Mutational review of a minibinder against L-rhamnose mutarotase

The target is L-rhamnose mutarotase from Micromonas pusilla.

Target sequence: MDRVRDARSRPASMVKTYVQTVCLREGTEDEYRAYHADCWPAVVKSLAEVGIRELDIYLTPGAGDALSRLVMVMKTTDAFDPAVDFPRHASSSPVVAEWEARMKAFQTPAPEAKQDAWWSPMEQVFDLSAQLASAGARAGYKVPEG

Starting binder, a 68-residue minibinder: QEEVDTSGMSPEEREELAELQRARAESDIRERVLAEFKKKNGGKLTQDLLADFRIVLREQLAELEKQQ

The two are predicted to dock like this:
Amino acid sequence: MDRVRDARSRPASMVKTYVQTVCLREGTEDEYRAYHADCWPAVVKSLAEVGIRELDIYLTPGAGDALSRLVMVMKTTDAFDPAVDFPRHASSSPVVAEWEARMKAFQTPAPEAKQDAWWSPMEQVFDLSAQLASAGARAGYKVPEG
Amino acid sequence: QEEVDTSGMSPEEREELAELQRARAESDIRERVLAEFKKKNGGKLTQDLLADFRIVLREQLAELEKQQ
């Protein structure tokens, strides 16, 4: 294996992706934005410590009867387990617990959420990398490296 | 009030309480700054205003630190 190619195309560490969604309660968009404009340092540190490497939150405004919707995209270490590590994060200090309680006051489960769920997982229905590999195999050419 | 049982608190527990109290005070300032921005901008804090909001917020938080 050419080491220049490895350095340029950093091998994907085993990174897991979670995509989850929740709604905002009516009238809370601006507060939600105001809090995330300058997140509490203890919260940011705790998220990183439990194995979250990237965490991006997207908001689409509600319309008619539909509430505004949040979509959270996380990339985590392979060891990360939401059932264990989200609770560990949420209880890591009184400051983090306070932040999480305030976020829950702005949020409400999506209509499709299962009983007892807050954030709801979203199904991945398309993977371009997998499709490129398949197309290359079918067409008899190598898929370009990024 | 959160220090009602302070005789049982370690120095670390006292520091955690102080951090929590600071976070709550900062949240009060955040809510006031938000209210002012909404009055000036048609009742909303839109994405294009977040940079300005953050600057004002950080200025008010810095003033709080001086009083602490």

All structures and outcomes here are predictions from computation, and none has been measured in an experiment.

Step 1 changes the starting binder, which serves as the first reference, from R to K at position 54 and from L to Q at position 61. In the second helix, R54 hydrogen-bonds to the backbone of target A37, while L61 grazes target D38. The mutations are predicted to leave affinity about the same, so the reference stays. K54 gives up the hydrogen bond and rests against target D38, and Q61 remains marginal. A long, positive side chain near that acidic residue may be an adequate substitute.

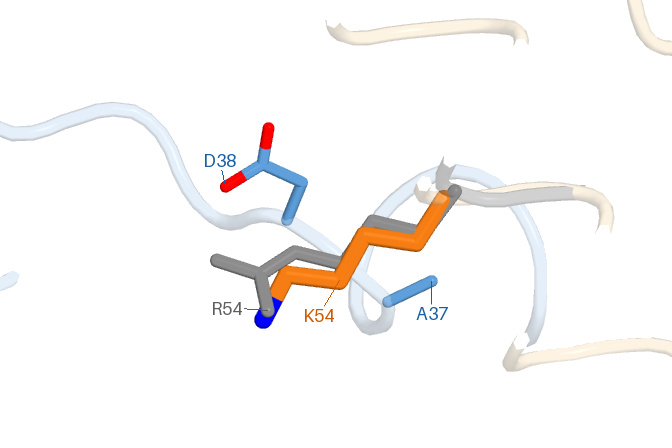
R to K at position 54 beside target A37 and D38, with the old side chain in gray, the new one in orange and target residues in blue. Throughout, dashed lines are the polar contacts of just the one model drawn; a bond that most other predictions lack is treated as absent in the text.

Step 2 changes R to M at position 30, in the first helix. R30 lies against target A34 and Y35 and hydrogen-bonds to the backbone of target A34 and D38. With this mutation, the binder is expected to bind more avidly, and the variant becomes the reference. M30 keeps the packing on A34 and Y35 without the hydrogen bonds, while binder R24 and L34 lose some packing elsewhere. Methionine probably suits this nonpolar patch because it covers it without burying a charge.

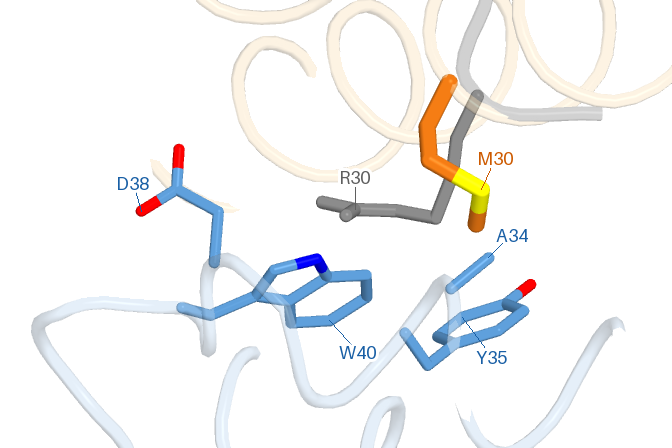
R to M at position 30, with target A34, Y35, D38 and W40.

Step 3 changes E to F at position 16 and R to Y at position 24, both in the first helix. E16 rests on target P94, and R24 forms a salt bridge with target E98 while lying near target R102. The modelled interface binds far worse, and both mutations are dropped. The variant has no reliable placement on the target. Tyrosine cannot supply the salt bridge, and either ring might crowd the surface, but the two effects cannot be separated.

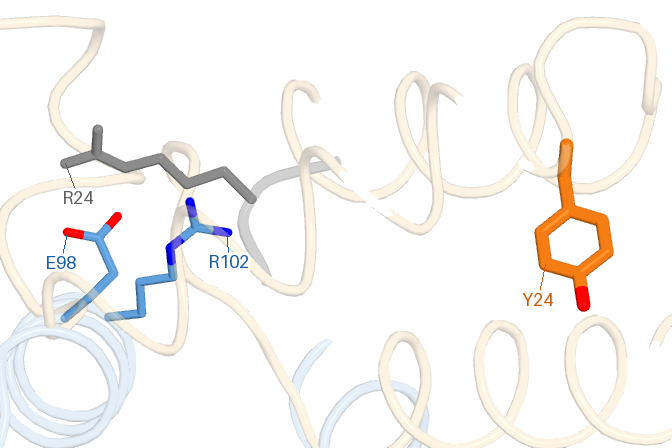
R to Y at position 24, overlaid on the earlier design's pose, with target E98 and R102.

Step 4 changes S to N at position 27 and L to F at position 45. In the first helix, S27 hydrogen-bonds to target Y35 and R102. L45, in the loop between the helices, lies on target D30, R33 and A34 and hydrogen-bonds through its backbone to D30 and R33. The result is a predicted affinity gain, and both mutations enter the reference. N27 hydrogen-bonds to target Y35 and W40 and packs against both, while F45 keeps the leucine's contacts. Binder A23 also reaches target V95, and binder K38 loses its salt bridge to target D30. The amide may fit the aromatic pair better, and the phenyl ring may cover its patch more fully, but neither can be credited alone.

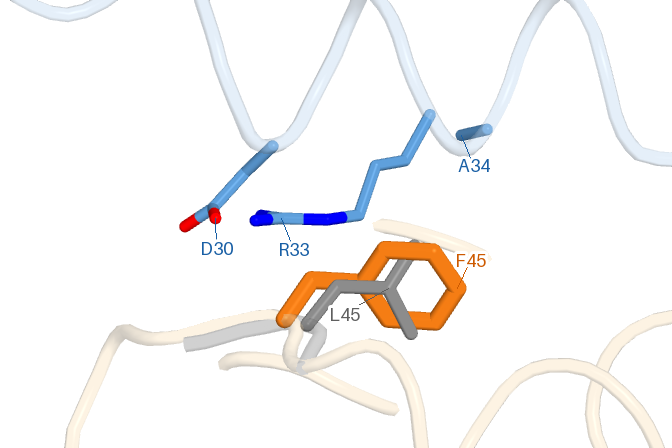
L to F at position 45, with target D30, R33 and A34.

Step 5 changes E to M at position 31 and E to A at position 65. Binder E31 hydrogen-bonds to target Y35 but sits near the like charge of the target's own E31; binder E65 has no lasting contact. The computed complex is about as tight as the reference, which is retained. M31 packs on target E31, and A65 stays clear of the target. Relief of repulsion may be offset by the lost hydrogen bond.

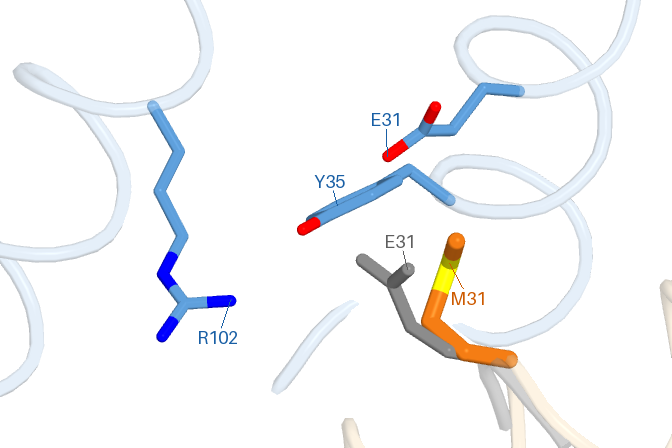
E to M at position 31, with target E31, Y35 and R102.

Step 6 changes N to D at position 27, where the asparagine packs against and hydrogen-bonds to target Y35 and W40. The mutation is predicted to compromise affinity severely and is not kept. D27 retains the packing and the bond to Y35, and even gains a salt bridge with target R102. However, the bond to W40 disappears, as does the contact between binder A23 and target V95. Since the two side chains are nearly the same shape, charge is the likely problem: shielding a carboxylate from water beside aromatic rings may cost more than the salt bridge returns.

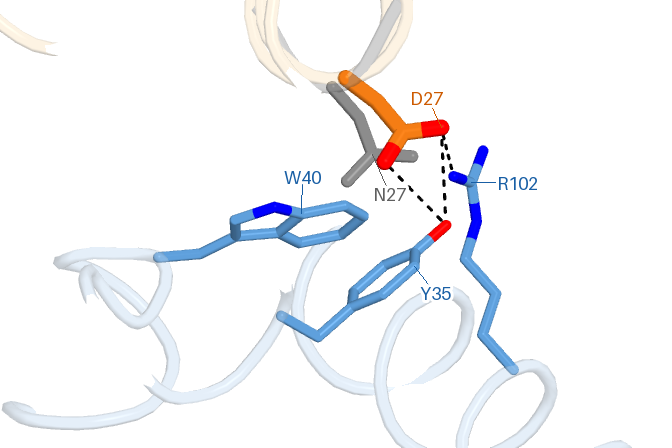
N to D at position 27, with target Y35, W40 and R102.

Step 7 changes D to P at position 52, a second-helix site with no persistent target contact. The binder is expected to bind much as before, and the reference stands. P52 also stays off the target. Proline often disrupts helices, so this result is no assurance that the fold is equally stable.

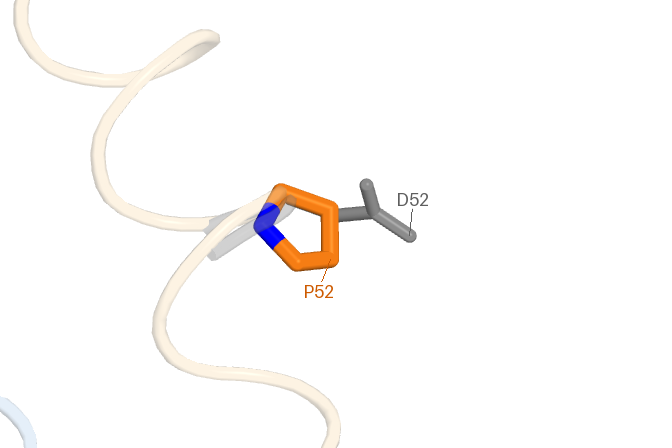
D to P at position 52, with no target residue near enough to draw.

Step 8 changes E to K at position 12, where the glutamate does not engage the target. The modelled interface binds essentially no differently, so the mutation is left out. K12 finds no partner either, which probably explains why reversing the charge matters so little.

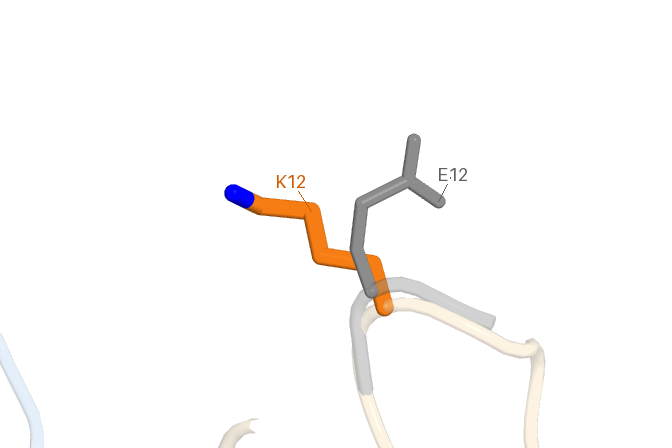
E to K at position 12, with no target residue in range.

Step 9 changes N to Y at position 27 and L to Q at position 50. N27 is bonded to target Y35 and W40, whereas L50, in the second helix, only brushes target R33 and A37. A large affinity loss is predicted, and the variant is set aside. It yields no trustworthy bound arrangement. Tyrosine may be too bulky for the asparagine's place, although a contribution from Q50 cannot be excluded.

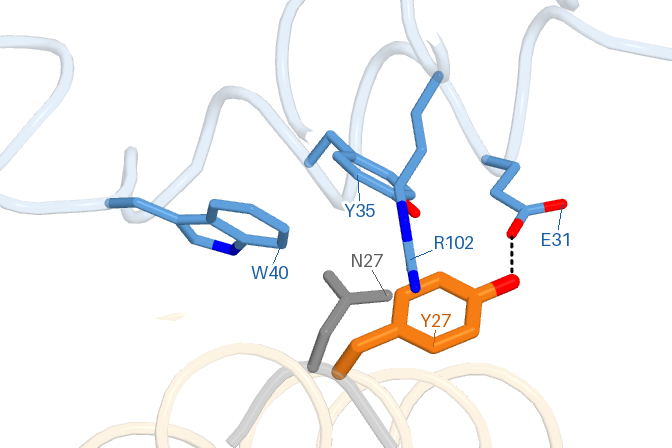
N to Y at position 27, with target E31, Y35, W40 and R102.

Step 10 changes Q to K at position 47 and R to N at position 54. Q47 skims target R33, and R54 lies against target A37 and hydrogen-bonds to its backbone. The complex is computed to be much less tight than the reference, so neither mutation is kept. Its binding geometry is too uncertain to read contacts from. K47 could repel target R33, and N54 lacks the reach and charge shared by arginine and the lysine tolerated in step 1. Either could be responsible.

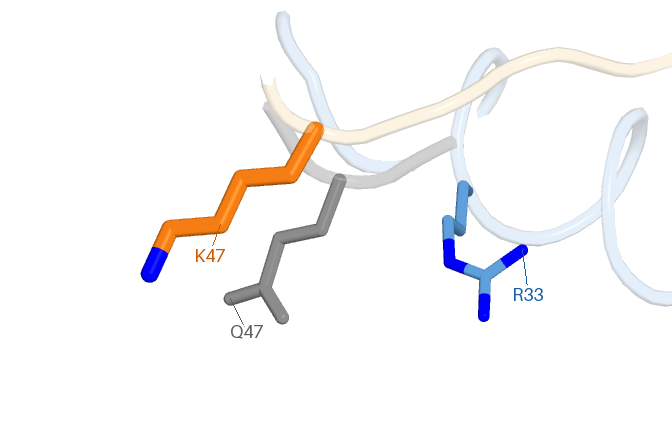
Q to K at position 47, overlaid on the earlier design's pose, with target R33.

Step 11 changes D to K at position 28 and E to M at position 31. D28 has no regular partner, and binder E31 bonds to target Y35 near target E31. The mutations roughly preserve predicted affinity, and the reference is unchanged. K28 stays free, and M31 lies against target E31. Binder K38 regains its salt bridge to target D30, while binder N27 loses its bond to target W40. These shifts may cancel, but they also suggest that the missing W40 bond is not the whole explanation for step 6.

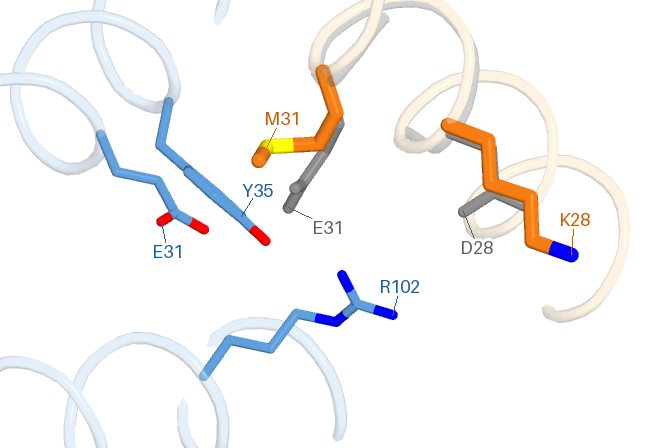
E to M at position 31 and D to K at position 28, with target E31, Y35 and R102.

Step 12 pairs E to M at position 31 with L to W at position 64. Binder E31 has the same neighbours, target Y35 and E31, and L64 makes no sustained contact. The binder may well bind just as before, according to the prediction, and the pair is not adopted. M31 again packs on target E31. W64 gains no partner, so its extra nonpolar surface apparently goes unused.

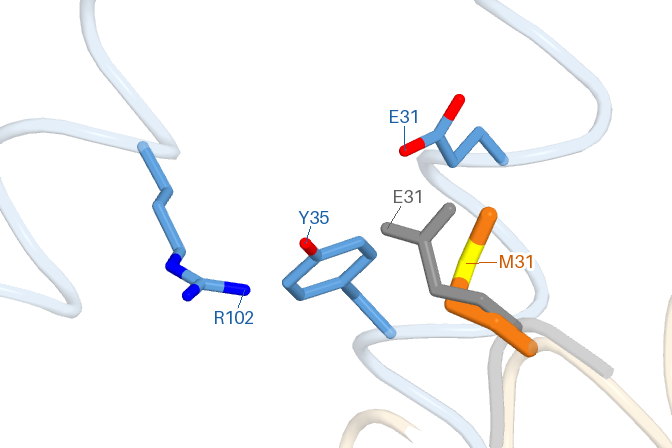
E to M at position 31, shown with target E31, Y35 and R102.

Step 13 changes K to A at position 40 and D to E at position 48, neither of which holds a target contact. The interface is predicted to bind about equally well, and the reference stays. A40 and E48 likewise remain unengaged, consistent with both sites lying outside the binding surface.

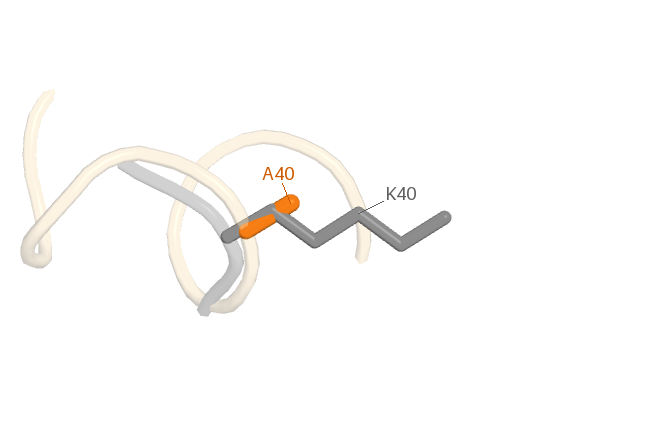
K to A at position 40, with no target residue close enough to show.

Step 14 changes L to Q at position 34 and K to Y at position 38, both in the first helix. L34 packs against target E31 and A34, while K38 makes only glancing contact with target D30. Predicted affinity drops sharply, and the mutations are discarded. No dependable pose emerges. A polar glutamine may spoil the nonpolar cover over target A34, or the tyrosine may not fit; this pairing cannot distinguish them.

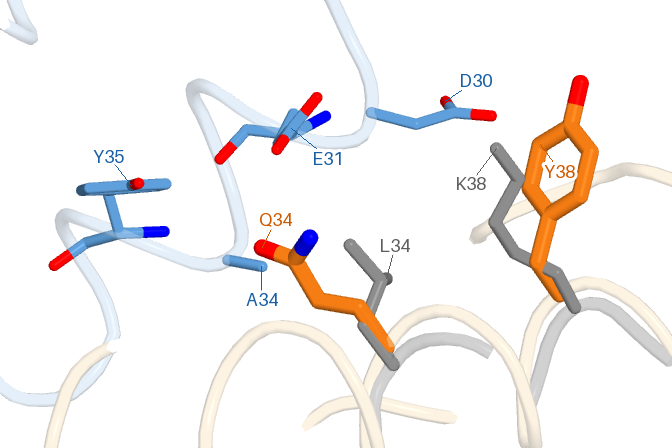
L to Q at position 34 and K to Y at position 38, overlaid on the earlier design's pose, with target D30, E31, A34 and Y35.

Step 15 makes D to K at position 28 alone, replacing an aspartate with no steady hold on the target. The modelled complex is about as tight as the reference, which remains in place. K28 makes no lasting contact. Binder E31 is no longer close to target E31, with no evident benefit.

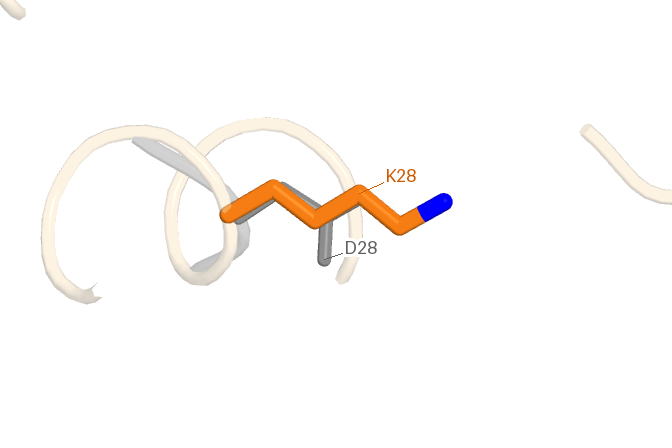
D to K at position 28, with no target residue nearby to draw.

Step 16 isolates E to M at position 31, removing the glutamate that bonds to target Y35 and faces target E31. The mutation is predicted to have little effect on affinity and is not carried forward. M31 packs on target E31, as in steps 5, 11 and 12. This suggests that the partner mutations in those steps are not masking a gain from methionine.

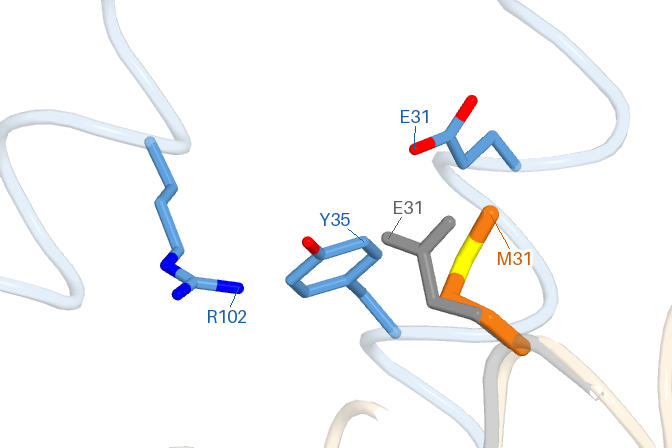
The single mutation E to M at position 31, with target E31, Y35 and R102.

Step 17 changes G to S at position 43, a loop residue that just reaches target D30. The binder is expected to bind less avidly, so glycine is retained. S43 has no stable target contact, and so small a contact change hardly explains the loss. Glycine may permit a backbone turn that positions binder F45 and is less comfortable for serine.

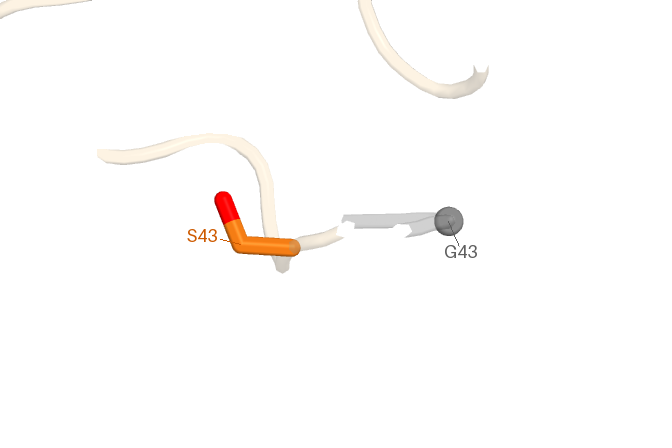
G to S at position 43, with the old binder overlaid on the new pose and no target residue near enough to draw.

Step 18 changes L to S at position 50, where the leucine lightly touches target R33 and A37. The computed interface binds about the same, and the reference stands. S50 only grazes A37. Binder R54 shifts its packing from target A37 to D38, binder K38 settles against target D30, and binder L20 leaves target V95. Tolerance of a polar residue here makes Y27 the likelier cause of the loss in step 9, though serine and glutamine need not behave alike.

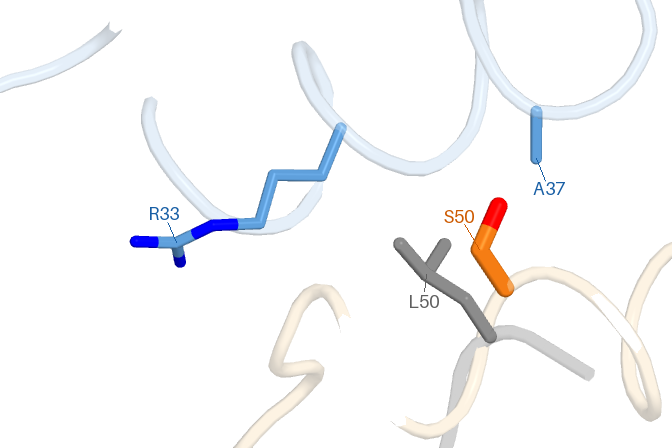
L to S at position 50, with target R33 and A37.

The best design overall is the reference from step 4, carrying R to M at position 30, S to N at position 27 and L to F at position 45. It is predicted to bind far better than the starting binder, with a confidently modelled interface.

Final sequence: QEEVDTSGMSPEEREELAELQRARAENDIMERVLAEFKKKNGGKFTQDLLADFRIVLREQLAELEKQQ

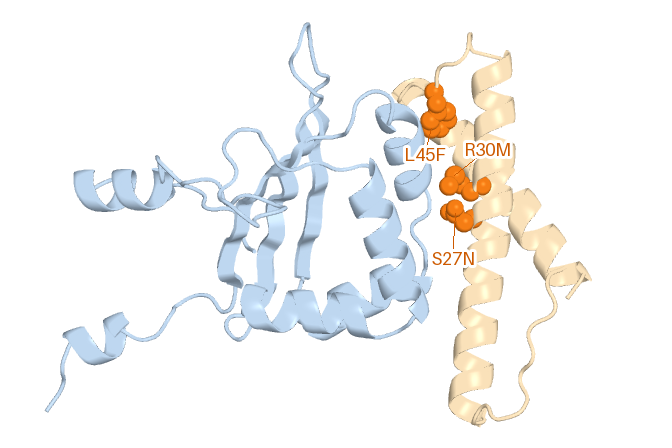
The whole final complex, with the target in pale blue, the binder in pale orange and the side chains that differ from the start as orange spheres.

The predictions favor nonpolar coverage of target A34, Y35 and A37, supplied by binder M30, L34, F45 and F53. Methionine over arginine at position 30 is the one gain traced to a single mutation. Beside target Y35 and W40, they favor a compact, neutral hydrogen-bonding side chain at position 27, with asparagine strongly preferred to aspartate. In the loop they favor glycine at position 43, near the backbone bonds from binder F45 to target D30 and R33.

Around this core, binder E16, L20 and A23 cover target P94, V95 and W40, and binder R24 and R58 pair with target E98 and D38. Position 54 appears to suit a long, positive side chain. The roles of L20, A23, F53 and R58 rest on modelled contacts alone.

The predictions argue against a negative charge at position 27 and, less certainly because the mutations come in pairs, against bulk there, aromatic rings at 16 and 24, lysine at 47 with asparagine at 54, and glutamine at 34 with tyrosine at 38. Position 31 accepts glutamate or methionine and position 50 leucine or serine, while the mutations tried away from the interface bring no predicted gain.